Researcher: A phenylalanine on a loop marks the binding site of my target, the DUF222 domain-containing protein from Pseudonocardiaceae.

The target sequence is MTTMTTPPDAVPTDTTIAELAAALRRDAAGFLPAMAAVELLIAHRHWLSRGPFRRGCVCWLPDDDEGPAVATIDWAATVALLNAKIPGEPVGDTDSERGVLAVAASIAAGHPCDLGSALLACDTTNVGRIADAVRTAGGAR

The starting minibinder, 81 residues long, is SVDKKKLQKVAYETKIRLRALLALLGGRDISLAELYDMVRDVFLAEARKEGLDVEDPEVKEAFEMVFKMAIRMLKVEKRRN

This is the structural model for those sequences.
Amino acid sequence: MTTMTTPPDAVPTDTTIAELAAALRRDAAGFLPAMAAVELLIAHRHWLSRGPFRRGCVCWLPDDDEGPAVATIDWAATVALLNAKIPGEPVGDTDSERGVLAVAASIAAGHPCDLGSALLACDTTNVGRIADAVRTAGGAR
Amino acid sequence: SVDKKKLQKVAYETKIRLRALLALLGGRDISLAELYDMVRDVFLAEARKEGLDVEDPEVKEAFEMVFKMAIRMLKVEKRRN
């Protein structure tokens, strides 16, 4: 693991989940797969509160005279986070949580995902959220 | 007419690649002209992958929006220095 410095576009530490969600929605607006992935993570409520994800996988663009703040998920960094082997990390994420994130990255950016394993790890509620994301990404209702 | 789903994909993916490139440059002082060339090169590469007509006014408008976003990203990078 390389030494990590806070990137200049890191999400401010005092940014609420609601503020982050709004900024992510602004970024994804108009591109159905990105919207689907963002809404999946918002509904799931796990990854947007996780420090390693916010610091390593989310790029923050503060509000300025051109517009309100925007947040973008770096899906390649997200996959790198999922693939990191950090046994005994103080913050252990479950197979279900990792599955939801993997599905989001697959929808938004085409990264390979073992969908069967992800669904098997999820409870009925999260299976439903994944199904909603699939419908949204394809423009189905 | 332009395929709006593909155009929005191009805009989204271009923004992601630009953030990665600007982070890699690590606060190097790049001019607005250099930024424009960078954004144009990345945007055109993505647009060609999707078969978009780069002369279409909607495609040009999307490019301008992405370039405005890149300017905001550069401002953030410069504040580090």

Modeller: That is the target's F31, beside the binder's first helix, while the binder's third helix lies against target L61. Every structure and binding outcome here is computed, not measured.

Researcher: Does the binder mutation Q8A weaken binding?

Modeller: No, it is predicted to strengthen it, and becomes the working design. In the first helix, glutamine rests against target G30, whereas alanine meets F31. A small nonpolar group probably suits that ring better.

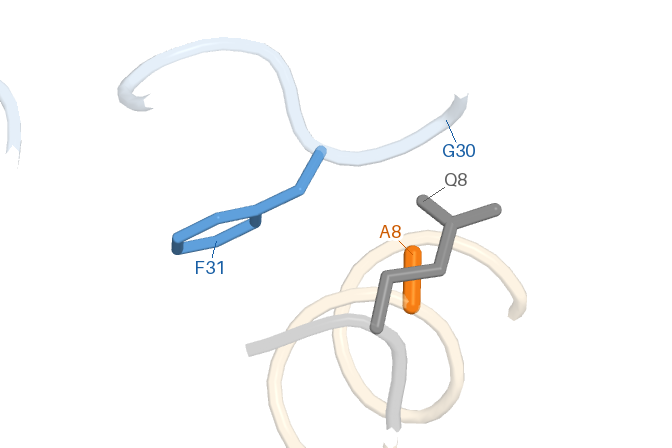
Q8A beside target G30 and F31, with the old side chain gray, the new one orange and target residues blue. These views use one predicted model apiece and draw its polar contacts as dashes; the discussion ignores those that don't recur across predictions.

Researcher: Summarise what K9W does to binding.

Modeller: Predicted binding is reduced, so lysine stays. It lies against target F31, but with tryptophan the binder has no reliable placement. Perhaps a bulky ring fits poorly where a flexible chain can adapt.

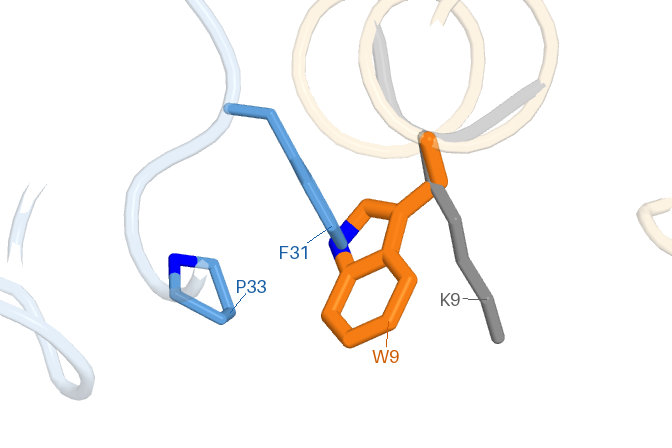
K9W overlaid on the earlier pose, near target F31 and P33.

Researcher: With Y12E, is the binder stronger or weaker?

Modeller: Much weaker, by prediction, so we keep tyrosine. It packs against target F31 and A34 and hydrogen-bonds to W75. Glutamate leaves the pose uncertain, plausibly because it replaces an aromatic surface with a charge.

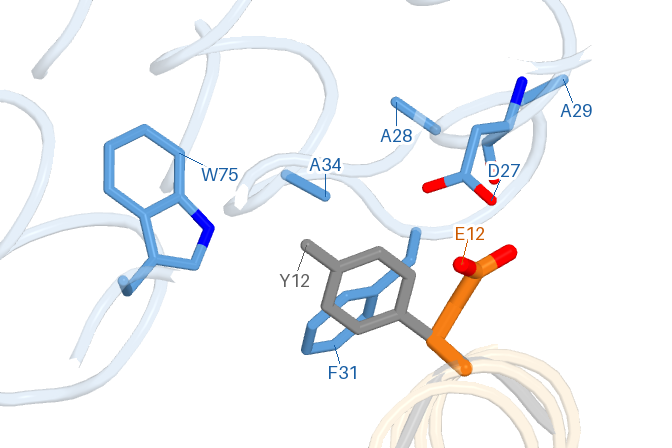
Y12E overlaid on the earlier pose, near target D27, F31, A34 and W75.

Researcher: Is M69A an improvement or a regression?

Modeller: A large predicted regression, and it is dropped. This third-helix methionine touches target L61, and with alanine no dependable pose emerges. The position seems to need more hydrophobic bulk than a methyl group.

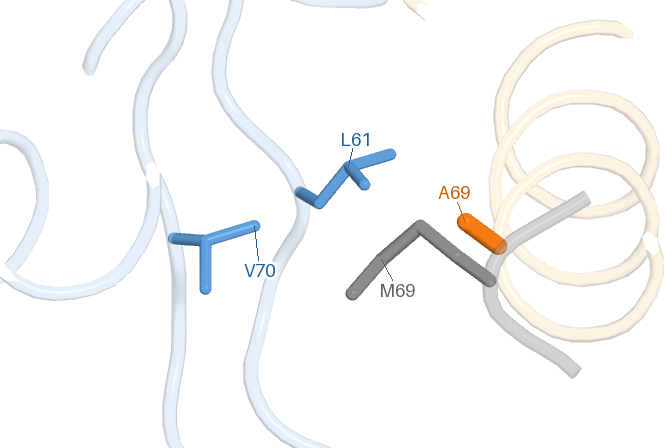
M69A near target L61 and V70.

Researcher: Could Y12F boost affinity?

Modeller: No, predicted binding falls sharply, and tyrosine stays. Phenylalanine keeps the ring but lacks the hydroxyl, and the pose becomes uncertain. That suggests the hydrogen bond to target W75 matters in addition to the packing.

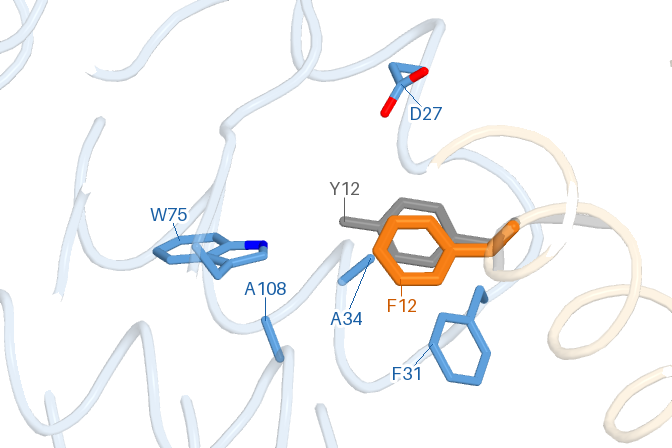
Y12F overlaid on the earlier pose, near target F31, A34 and W75.

Researcher: Might A20R make this a weaker binder?

Modeller: It is predicted to be stronger, in fact, and joins the working design. This first-helix alanine has no lasting contact with the target. Arginine's long, positive side chain reaches target D74 for a salt bridge, a likely source of the gain.

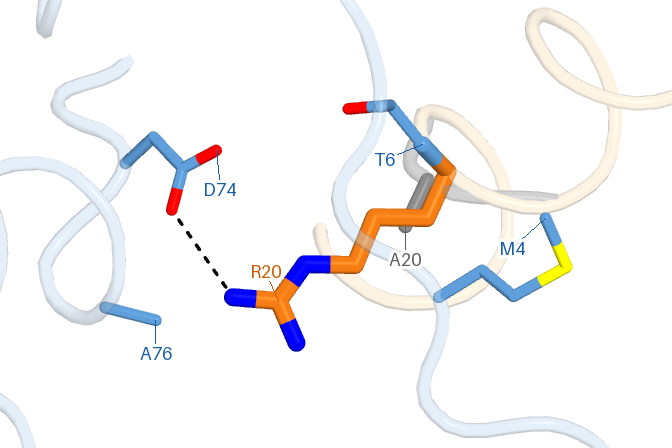
A20R near target M4, T6, D74 and A76.

Researcher: What is the consequence of K5Q?

Modeller: Greatly enhanced binding in the prediction, so we carry it forward. Early in the first helix, lysine only grazes target F31 and G138. Glutamine hydrogen-bonds to the backbone of target G30 and L32, and lies against L32. Its amide can both donate and accept hydrogen bonds, which probably suits this loop's backbone.

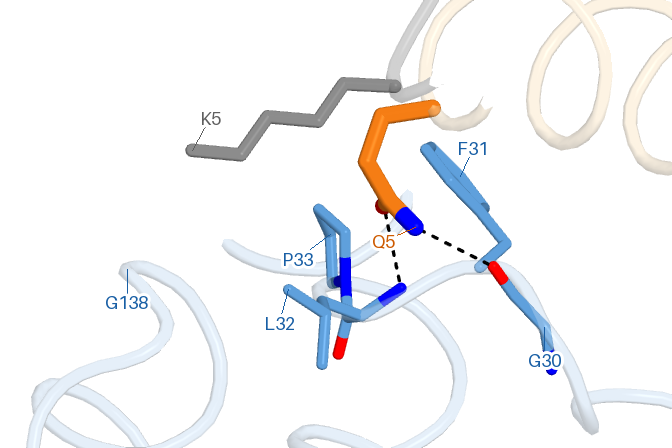
K5Q near target G30, F31, L32 and G138.

Researcher: Would you call Q5I stronger or weaker?

Modeller: Far weaker, as modelled, so glutamine remains. Isoleucine's side chain cannot make those hydrogen bonds and finds no stable contact instead. Binder R19 also loses its packing against target L61. This supports the idea that the amide is what counts.

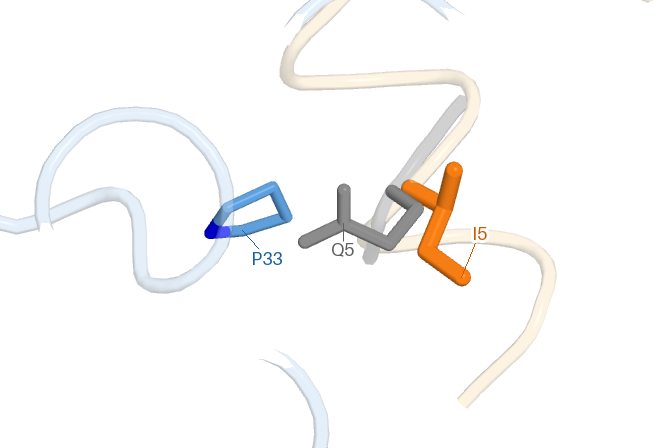
Q5I near target P33, with the old binder overlaid on the new pose.

Researcher: Does M69L improve on the working design or fall behind it?

Modeller: Neither; predicted binding is on par, and we keep methionine. Leucine only brushes target L61, so firm contact there seems dispensable. Given the alanine result, the bulk may instead support the binder's own structure.

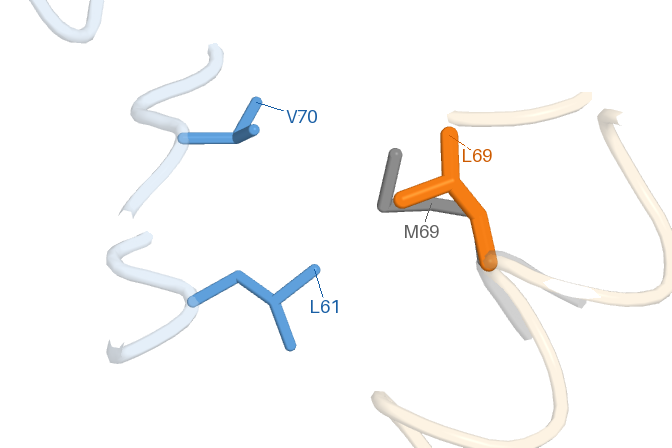
M69L near target L61 and V70.

Researcher: Could V76R raise affinity?

Modeller: No, binding is expected to stay level, so it is not adopted. This third-helix valine touches target P8, D9 and P62, while arginine lies along L61 and P62. Binder R80 gains contact with target D9, but binder R19 and M69 lose target L61. The gains and losses may cancel.

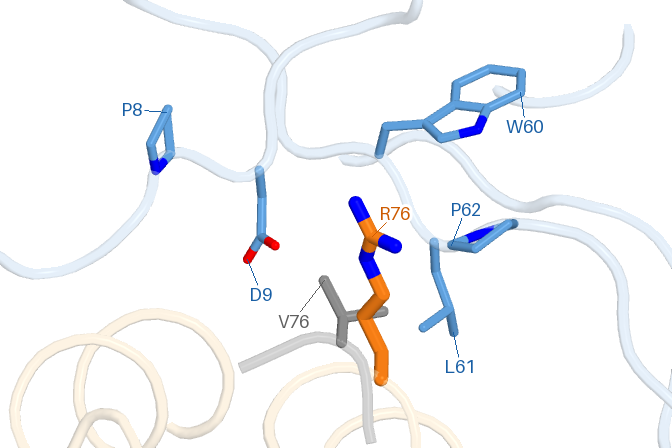
V76R near target P8, D9, L61 and P62.

Researcher: Does Y12E weaken the present working design, with its Q5 and R20?

Modeller: Yes, it is predicted to be weaker, and is set aside. Tyrosine's contacts with target F31, A34 and W75 give way to a negative charge near target D27, which probably repels it. Binder Q5 also leaves target G30 and L32 for P33 and the backbone of S106 and I107.

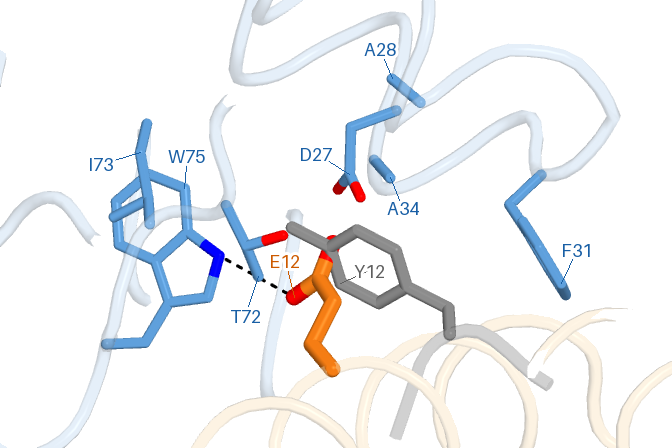
Y12E near target D27, F31, A34 and W75.

Researcher: Sum up the effect of I16Q.

Modeller: Predicted binding is essentially unaltered, so isoleucine stays. In the first helix it rests on target T72, whereas glutamine hydrogen-bonds to the backbone of target I73. Binder R19 meanwhile loses its backbone bond to target W60 and its packing on L61, perhaps offsetting the new bond.

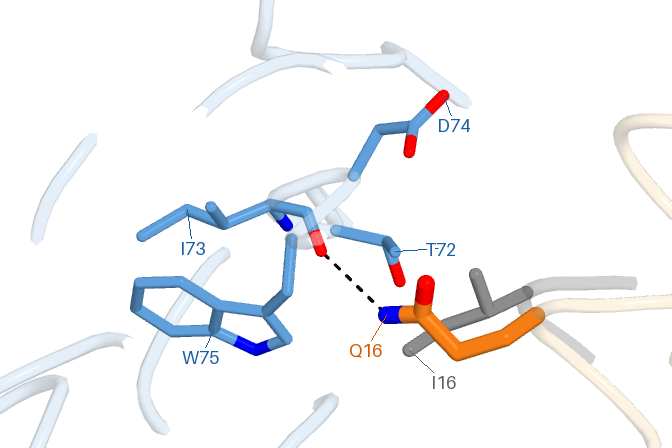
I16Q near target T72, I73, D74 and W75.

Researcher: Is the M65K variant stronger or weaker?

Modeller: Neither; it is computed to be comparable, and the working design stands. Neither side chain at this third-helix position holds any contact with the target, which probably explains the indifference.

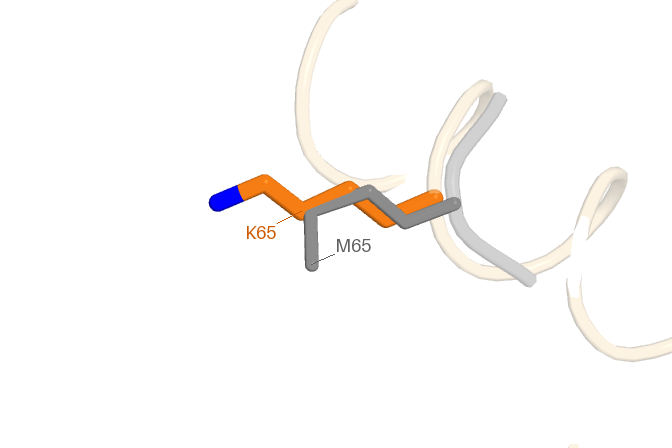
M65K, with no target residue close enough to be drawn.

Researcher: Are I16F and V76R together an improvement or a regression?

Modeller: A predicted improvement, and both are carried forward. Phenylalanine's broad ring extends isoleucine's contact with target T72 to D74. R76 again lies along target L61 and P62, and now forms a salt bridge with D9. Binder Y12, R19 and R80 gain contact with target A28, P8 and D9, respectively, and binder E77 no longer sits near the like-charged D9. Binder R19 loses target C59, and M69 loses L61. Since V76R alone makes little difference, the gain may come from F16 or from the pairing; no variant isolates F16.

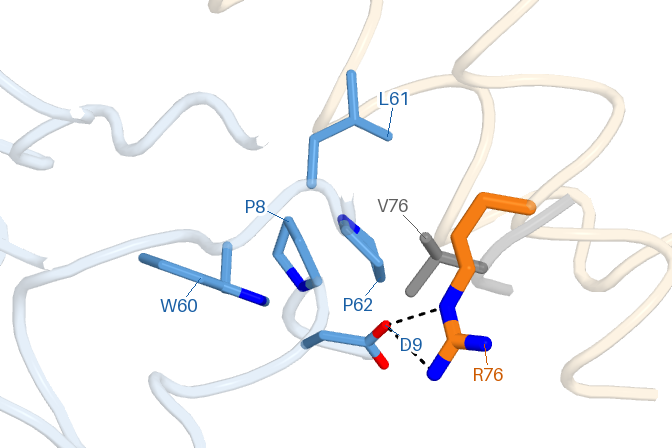
V76R in the double variant, near target P8, D9, L61 and P62.

Researcher: Could A23S boost binding?

Modeller: No, predicted binding stays about level, so we keep alanine. Both first-helix residues touch target P8, and serine adds a hydrogen bond to the backbone of target T6. That bond may merely replace one with water.

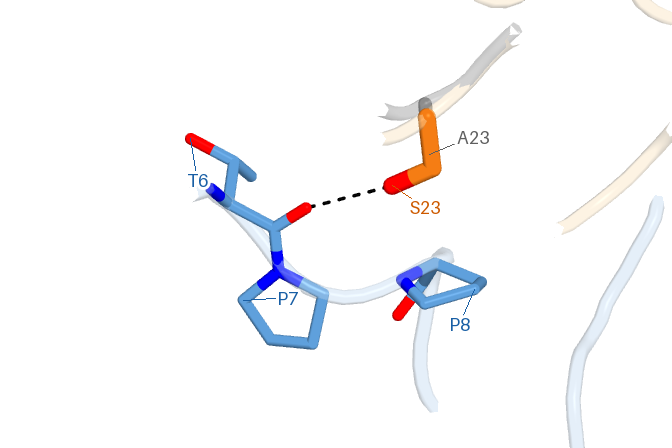
A23S near target T6, P7 and P8.

Researcher: Does K9V make it a weaker binder?

Modeller: Yes, much weaker in the prediction, so lysine is retained. The pose shifts, and valine meets target A109 instead of F31, which binder A11 now touches. Binder Q5 abandons target G30 and L32 for the backbone of S106 and I107. Since tryptophan also fares worse, lysine's long, slender chain may help hold the helix in register.

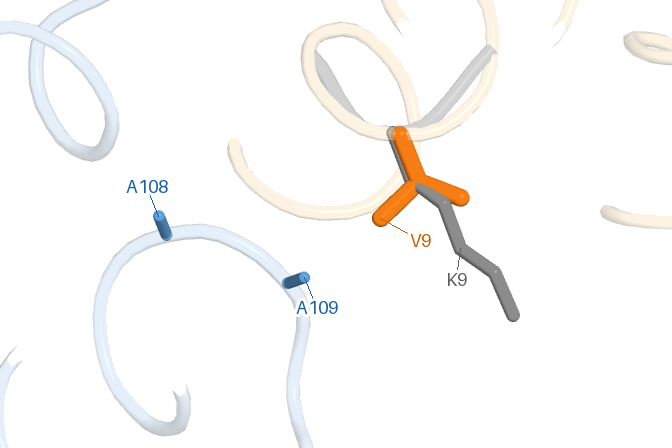
K9V near target A108 and A109, with the old binder overlaid on the new pose.

Researcher: Which design is best overall?

Modeller: The one carrying K5Q, Q8A, I16F, A20R and V76R. Its predicted binding is far better than the starting design's, and its interface is modelled with confidence.

Its sequence is SVDKQKLAKVAYETKFRLRRLLALLGGRDISLAELYDMVRDVFLAEARKEGLDVEDPEVKEAFEMVFKMAIRMLKREKRRN

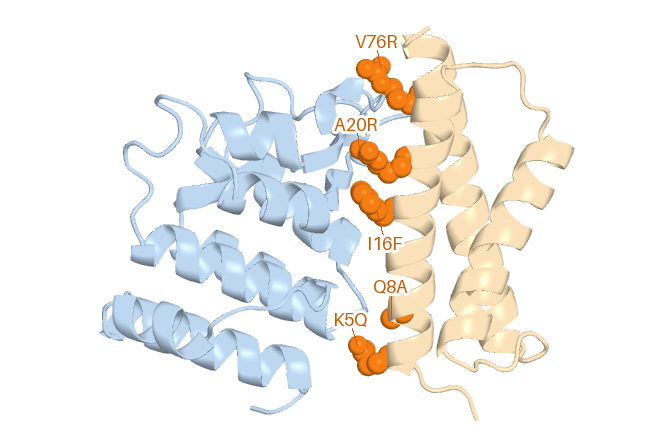
The final complex, with the target pale blue, the binder pale orange and the changed side chains as orange spheres.

Researcher: What does this target want from a binder?

Modeller: Around the target's F31 loop, the predictions favor glutamine at binder position 5 for backbone hydrogen bonds, a small alanine at 8, lysine at 9, and tyrosine at 12 to pack and bond to target W75.

They also favor F16 paired with R76, and arginine at 20, although in the final model R20 rests on target P8 instead of bridging to D74. Positive side chains meet the target's acids: binder K15 pairs with D27, R72 with D64, and R76 and R80 with D9. Binder R19 and M73 cover target L61, though K15, R19, R72, M73 and R80 are never varied here. Position 69 appears to need a sizeable hydrophobic residue, while the mutations at 23 and 65 change little.

The predictions argue against isoleucine at 5, tryptophan or valine at 9, alanine at 69, and either losing the hydroxyl or introducing an acid at 12.